Engineer: What is the target?

Analyst: Diadenosine hexaphosphate hydrolase from Bacillota. The site combines strands, loops and short stretches of helix.

Engineer: Here is the target sequence: MAELVRNCAGGAVFSGDEVFLLKNDKGEWIMPKGVIRDRGDAGDVALRRVEAEAGIEAEIVAPAGKTSYEFYSQTRRKQVLNRIQWFAMRAKSRRYRIAFEQGFLNGDFFPFDVAAKLITHDQDREILKSARELLHGN

And the starting minibinder, 77 residues long: MPMSPERRARIRAAAEEVIQRMPPRHRAVAESAMDRMFEDRVRTEADLDQALDAIEANPNNPNMMDFAIDLREALRR

Modelled complex:
Amino acid sequence: MAELVRNCAGGAVFSGDEVFLLKNDKGEWIMPKGVIRDRGDAGDVALRRVEAEAGIEAEIVAPAGKTSYEFYSQTRRKQVLNRIQWFAMRAKSRRYRIAFEQGFLNGDFFPFDVAAKLITHDQDREILKSARELLHGN
Amino acid sequence: MPMSPERRARIRAAAEEVIQRMPPRHRAVAESAMDRMFEDRVRTEADLDQALDAIEANPNNPNMMDFAIDLREALRR
């Protein structure tokens, strides 16, 4: 039973057949995402977070599915459910700037097969696969 | 309105106290984040609030979320 629900939006950002991943403060490889506040548009939030976290200008091609993660927050003393709406995106260039000030440890574009192995969570891996097919016209 | 040097020093000291309570493996990330904030982003109290809000809105970095929460608590004193 979740006591706190966070609605989030994020992006699977491709440049050709490479996808951008970030390494978070736990050492996990993940995709950029952020909390949607005040019922903001999920696509706009996803684009803003991709730019804020990775310094990438991108365009949304299609929705790429949803994931959810549930955990107990020791700091908040609550069961938390994060619900993430994902978008398949094309980067306008390969330029990026990792937001180390937000706690990220690393980031880069990886060939799809490498990214699929690096990405930590199975749900995120399925999003990568779906986004790739959407971007390739499937 | 730019924060005074004394206020900035207090914020840095509070951040160091919070960092010392973190597991050692997470300290470098928080130190680097504070350094980068004060180099380029945070000049006013509003800038600090905005930066901490951004960290608290970042579900990718839970240890940094916790740091931001603890720092705000420390600064309320």

Analyst: The binder's loop at 58 to 61 lies against the target's Lys33, Glu53 and Phe104, with binder helices on either side. Every structure and binding outcome here is computed, and none is measured.

Engineer: All edits are to the binder, and the partners we name are the target's. Take asparagine 61 to aspartate. Asn61 hydrogen-bonds to the backbone of Asp25 and Gln102. What does that do to predicted affinity?

Analyst: It reduces it sharply, leaving no reliable pose. A negative charge beside Asp25 and backbone carbonyls is probably unwelcome.

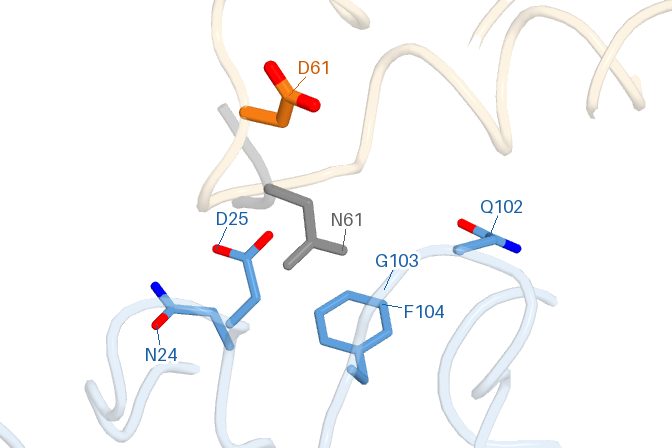
Asparagine 61 to aspartate near Asp25, Gln102 and Phe104, with the old side chain gray, the new one orange and target residues blue. These views use one predicted model apiece and draw its polar contacts as dashes; the text follows the consensus of the predictions, so the two can differ.

Engineer: Arginine 36 to methionine, arginine 41 to tyrosine and isoleucine 55 to valine. Arg36 rests on Phe100, Arg41 pairs with Glu101, and Ile55 touches Gln102. Is modelled binding tightened or loosened?

Analyst: Loosened, by the look of it, and the placement is uncertain. Giving up the salt bridge may matter, but the three edits can't be separated.

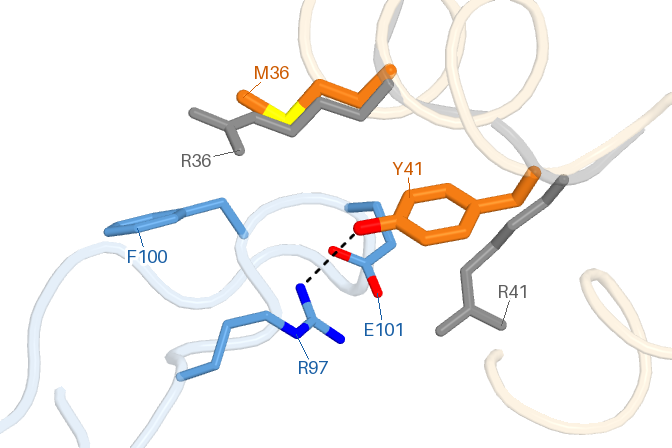
Arginine 41 to tyrosine and arginine 36 to methionine, with Arg97, Phe100 and Glu101.

Engineer: Valine 29 to methionine and asparagine 58 to lysine. Val29 meets Gly103 and Leu105, while Asn58 hydrogen-bonds to Gln102. Is this mutant predicted to bind worse than the current lead?

Analyst: Yes, worse, with no dependable pose. Both side chains grow longer, so crowding is possible.

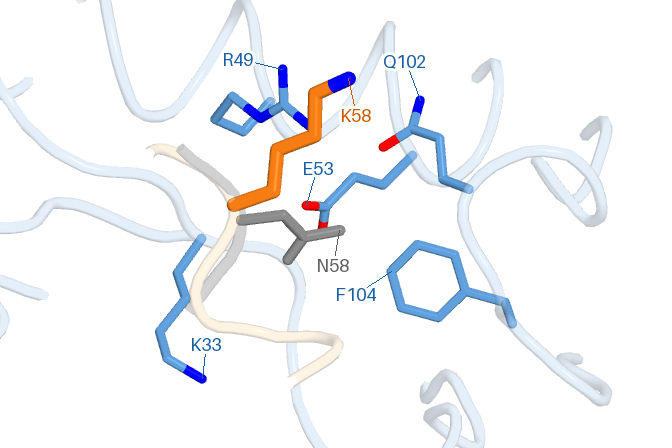
Asparagine 58 to lysine, with Lys33, Arg49 and Glu53.

Engineer: Glu56 has no steady partner, and Asn58 lies against Phe104. True or false: glutamate 56 to aspartate with asparagine 58 to histidine would cost predicted binding.

Analyst: True, a great deal, and the binder finds no convincing position. A ring at 58 may be too bulky, though Asp56 could contribute.

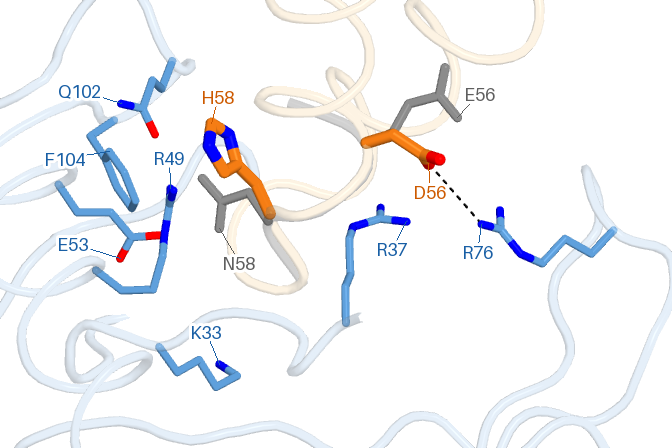
Asparagine 58 to histidine and glutamate 56 to aspartate, with Lys33, Arg49 and Glu53.

Engineer: Alanine 54 to leucine, alanine 57 to aspartate and asparagine 63 to valine. Ala54 grazes Arg49 and Gln102, while the backbones of Ala57 and Asn63 bond to Val35 and Asp25 respectively. What happens to computed affinity?

Analyst: It rises greatly, making this the current lead. Both backbone bonds survive, Leu54 adds one to Arg49, and Asp57 forms a salt bridge with Arg37. That charge pairing is a plausible reason, but the edits share the credit.

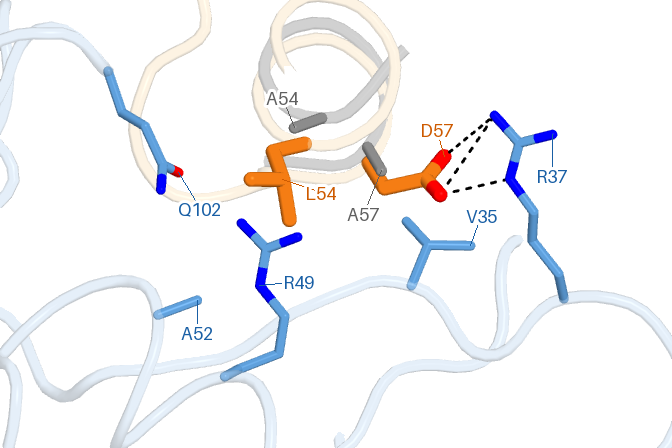
Alanine 57 to aspartate and alanine 54 to leucine, with Val35, Arg37 and Arg49.

Engineer: Valine 29 to isoleucine, arginine 41 to lysine and leucine 54 to alanine. Val29 now touches Asp25 and Gly103, Arg41 pairs with Glu101, and Leu54 bonds to Arg49. Tighter or looser in the prediction?

Analyst: Looser. Lys41 keeps the salt bridge, Ile29 trades Gly103 for Leu105, and Ala54 loses the Arg49 bond. Leucine may help seat its helix, though it isn't tested alone.

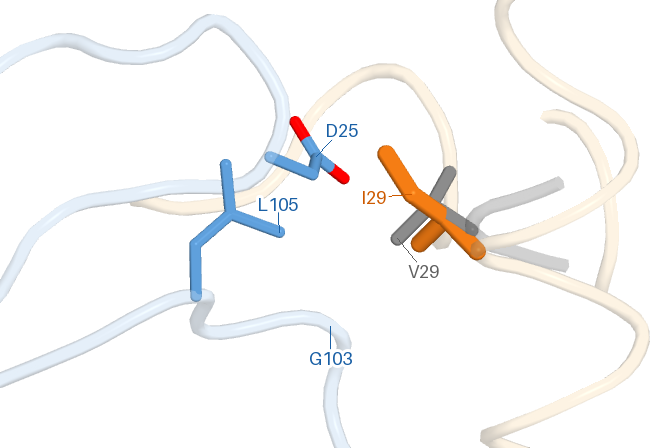
Valine 29 to isoleucine, with Asp25, Gly103 and Leu105.

Engineer: Arginine 36 to lysine, where Arg36 leans on Phe100 and Glu101. Is that a worse binder in the model?

Analyst: No, about the same, so the current lead stays. Lysine reaches both partners, suggesting either long, positive side chain serves.

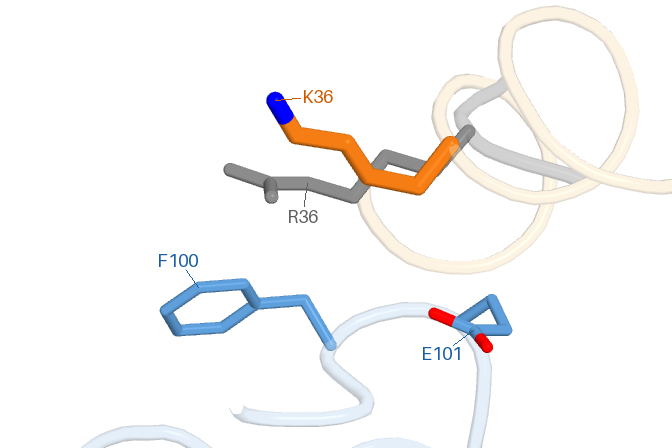
Arginine 36 to lysine, with Phe100 and Glu101.

Engineer: Leu54 bonds to Arg49, Asp57 pairs with Arg37, and Met64's backbone bonds to Asp25. True or false: leucine 54 to alanine, aspartate 57 to serine and methionine 64 to leucine would cost predicted binding.

Analyst: True, and heavily, with no trustworthy pose. Serine can't form the salt bridge, which may explain part of the loss.

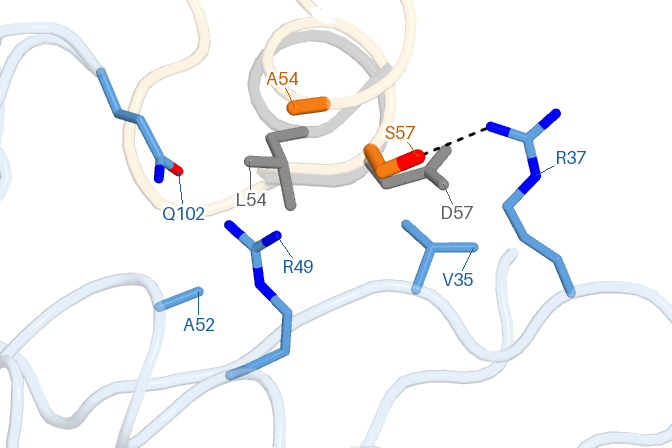
Aspartate 57 to serine and leucine 54 to alanine, with Val35, Arg37 and Arg49.

Engineer: What does asparagine 58 to glutamate do to expected affinity? Asn58 still hydrogen-bonds to Gln102.

Analyst: It reduces it steeply. Glu58 gains a salt bridge with Arg49 and touches Phe104, but sits near Glu53. Repulsion and extra length probably outweigh the new pairing.

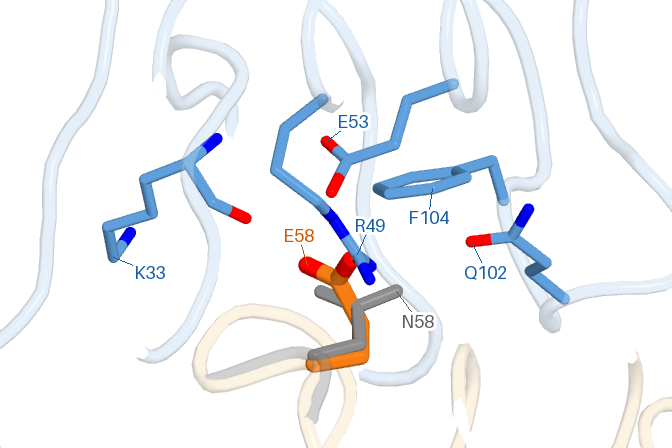
Asparagine 58 to glutamate, with Arg49, Glu53 and Phe104.

Engineer: And asparagine 58 to serine, at that same Gln102 contact? Is modelled binding tightened or loosened?

Analyst: Tightened considerably, and this becomes the current lead. Ser58 only brushes Arg6, Lys33, Arg49 and Glu53, while the binder's Val63 now reaches Lys26. Given the lysine, histidine and glutamate mutants, I infer that a small residue lets the loop settle.

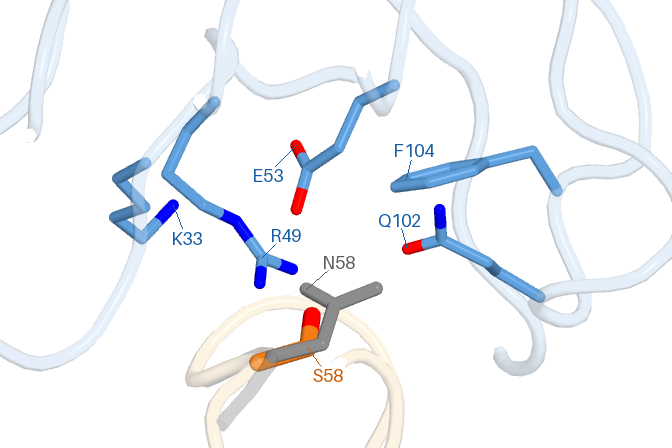
Asparagine 58 to serine, with Lys33, Arg49 and Glu53.

Engineer: On this lead, Arg36 still touches Phe100 and Glu101. Is arginine 36 to lysine predicted to bind worse here?

Analyst: No, about the same, and it isn't kept. Lys36 retains only Glu101, and the binder's Asn61 slips off Gly103, so those lost contacts seem dispensable.

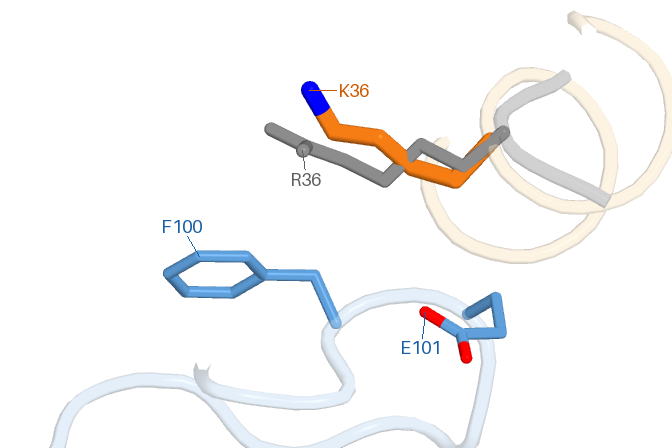
Arginine 36 to lysine, beside Phe100 and Glu101.

Engineer: Asn61 bonds to the backbone of Asp25 and Gln102. True or false: asparagine 61 to threonine would cost computed binding.

Analyst: False; binding is retained, and the lead is unchanged. Thr61 loses both hydrogen bonds but still nestles against Asp25 and Phe104. Being compact and neutral may matter more than those bonds.

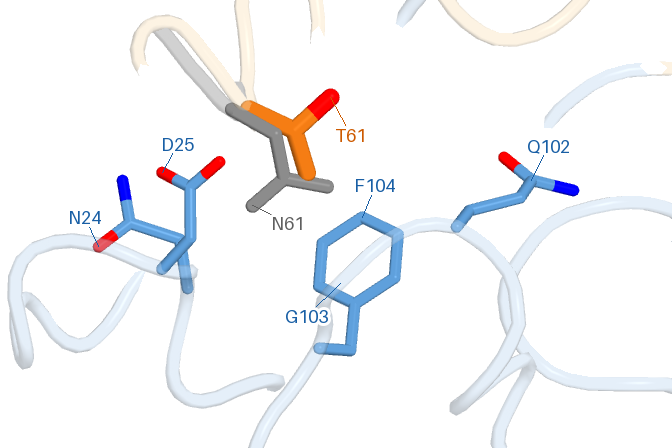
Asparagine 61 to threonine, with Asp25, Gln102 and Phe104.

Engineer: Isoleucine 55 to arginine and asparagine 61 to tyrosine, both at positions that contact Gln102. What is the predicted effect on affinity?

Analyst: A large drop, with the pose unresolved. Tyrosine may overfill its space, and arginine brings positive charge toward Arg49. Either could be responsible.

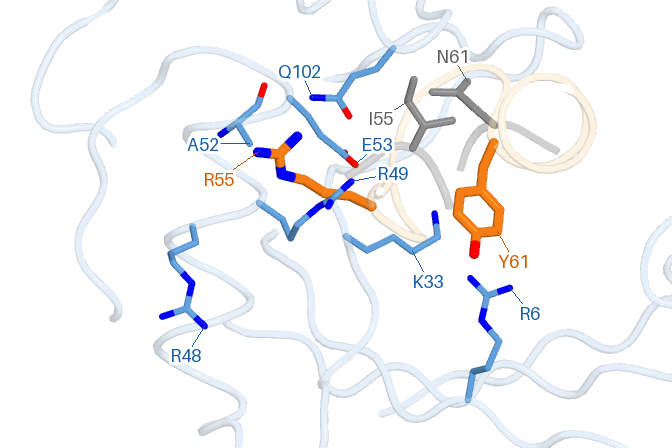
Asparagine 61 to tyrosine and isoleucine 55 to arginine, laid onto the earlier design's pose near Arg49, Glu53 and Gln102.

Engineer: Proline 59 to alanine and methionine 65 to tyrosine. Pro59 sits against Cys8, Lys33 and Gly34, and Met65 against Phe71. Tighter or looser, as computed?

Analyst: Tighter, so both edits enter the current lead. Ala59 reaches Asn82 and makes a backbone bond with Lys33, plausibly using the amide hydrogen that proline lacks. Tyr65 spreads across Arg6, Phe71, Ser73 and Arg76, hydrogen-bonding to the last. The binder's Asp66 also shifts its hydrogen bond from Thr75 to Ser73. Either edit could drive the gain.

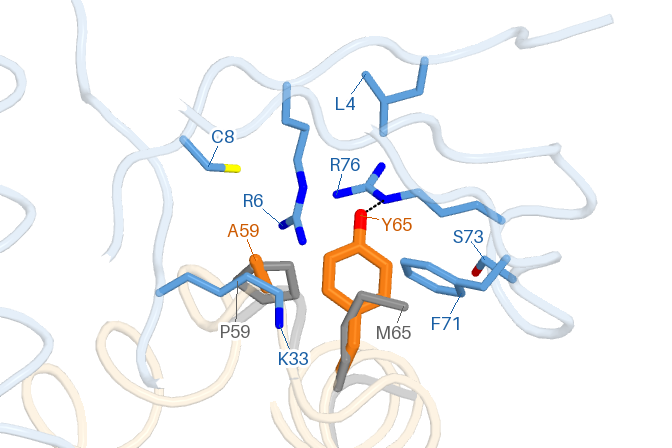
Proline 59 to alanine and methionine 65 to tyrosine, with Cys8, Lys33, Phe71 and Arg76.

Engineer: Leucine 54 to glutamate, asparagine 61 to tyrosine and aspartate 70 to threonine. Leu54 bonds to Arg49, Asn61 to Asp25 and Gln102, and Asp70 to Thr75. Is this mutant expected to bind worse?

Analyst: Yes, far worse. Glu54 and Thr70 keep their bonds, and Glu54 adds one to Gln102. But Tyr61 leaves Asp25, and the binder's Ala59 loses its Lys33 bond and Asn82 contact. The ring may be displacing the loop.

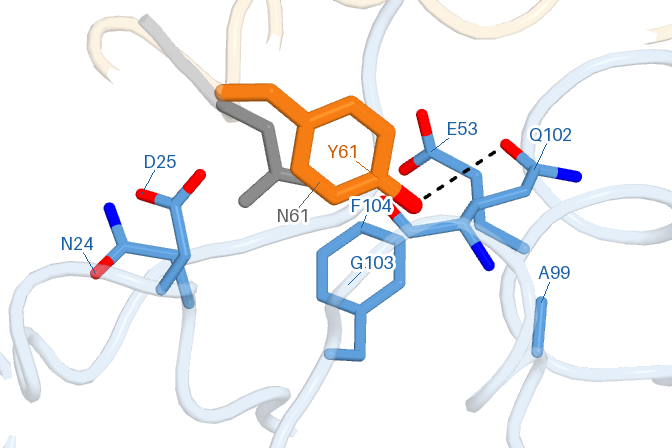
Asparagine 61 to tyrosine, with Asp25, Gln102 and Phe104.

Engineer: Pro62 touches Lys26 and Phe71, Met64 holds Asp25, and Ile69 meets Thr75 and Arg76. True or false: proline 62 to arginine, methionine 64 to leucine and isoleucine 69 to valine would cost modelled binding.

Analyst: True. Leu64 adds Gln102 and Gly103, but Arg62 puts like charge beside Lys26, and Val69 has no lasting contact. The binder's Ser58 and Ala59 also lose bonds to Glu53 and Lys33. Repulsion and lost packing may both contribute.

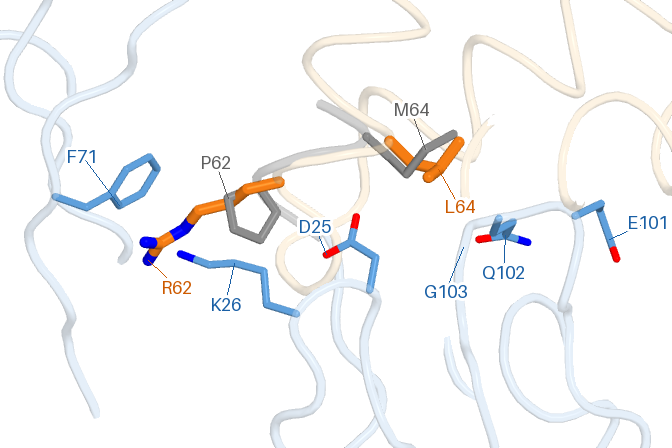
Proline 62 to arginine and methionine 64 to leucine, with Asp25, Lys26 and Phe71.

Engineer: Leucine 54 to methionine and methionine 64 to tyrosine, whose backbones bond to Arg49 and Asp25 respectively. What happens to predicted affinity?

Analyst: It falls a long way. Both bonds persist, Met54 adds Ala52, and Tyr64 adds Gln102 and Gly103. Meanwhile the binder's Val29 loses Asp25 and Gly103, and its Arg36 loses Glu101. Their helix may be nudged away, though the contacts don't clearly explain so large a loss.

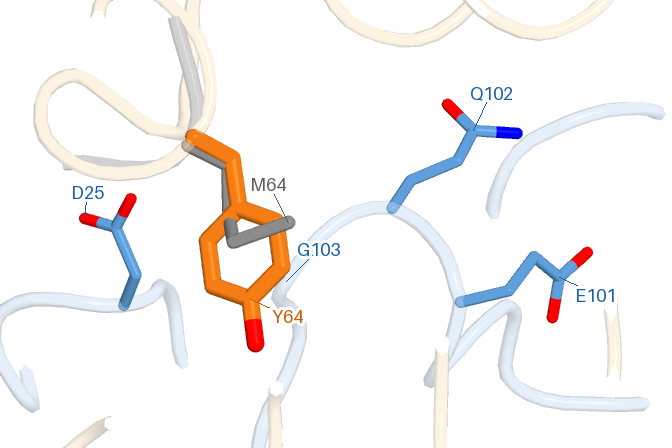
Methionine 64 to tyrosine, with Asp25, Gln102 and Gly103.

Engineer: Asparagine 61 to tyrosine and aspartate 66 to alanine. Asn61 lies against Asp25 and Phe104, and Asp66 bonds to Ser73 and the Gln74 backbone. Is computed binding tightened or loosened?

Analyst: Loosened markedly. Tyr61 ends up against Phe71, Ala66 only skims Thr75, and the binder's Asp57 loses its packing against Val35. A misfitting ring and missing hydrogen bonds could each be responsible.

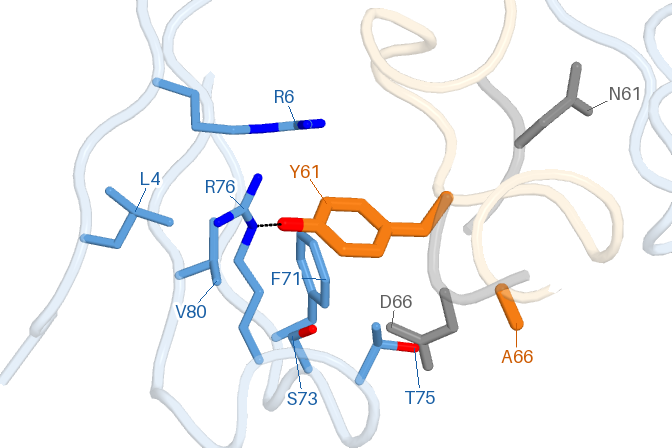
Asparagine 61 to tyrosine and aspartate 66 to alanine, with Phe71, Ser73 and Thr75.

Engineer: Which design is best overall?

Analyst: The one carrying Leu54, Asp57, Ser58, Ala59, Val63 and Tyr65. It is predicted to bind far better than the start, with a confidently modelled interface.

Its sequence is: MPMSPERRARIRAAAEEVIQRMPPRHRAVAESAMDRMFEDRVRTEADLDQALDLIEDSANNPVMYDFAIDLREALRR

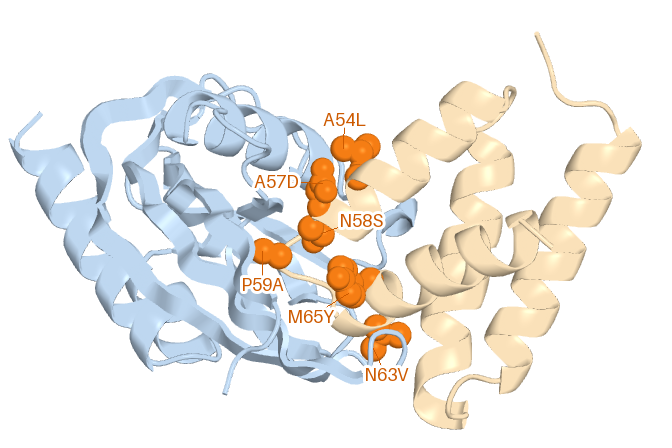
The whole final complex, with the target pale blue, the binder pale orange and side chains that differ from the start as orange spheres.

Engineer: So what does this target want from a binder?

Analyst: The predictions favor a compact central loop: serine at 58, alanine at 59, and a small neutral residue, asparagine or threonine, at 61. The binder's Asn60, never varied, bonds to the target's Asn24, Met31, Lys33 and Glu53.

Around that loop, they favor leucine at 54, aspartate at 57 facing the target's Arg37, valine at 63 and tyrosine at 65 against its Phe71 and Arg76, although each arrives with other edits. Arginine or lysine serves at 36. The binder's Arg41 pairs with the target's Glu101, the binder's backbone at 63 and 64 holds the target's Asp25, and its Asp66, Ile69 and Asp70 cover the target's stretch from Ser73 to Arg76.

They disfavor acidic residues at 58 and 61. On evidence from combined edits, they also disfavor bulk at those two positions, tyrosine at 64 and positive charge at 62. Added contacts count for little when the loop or neighboring helices lose their fit.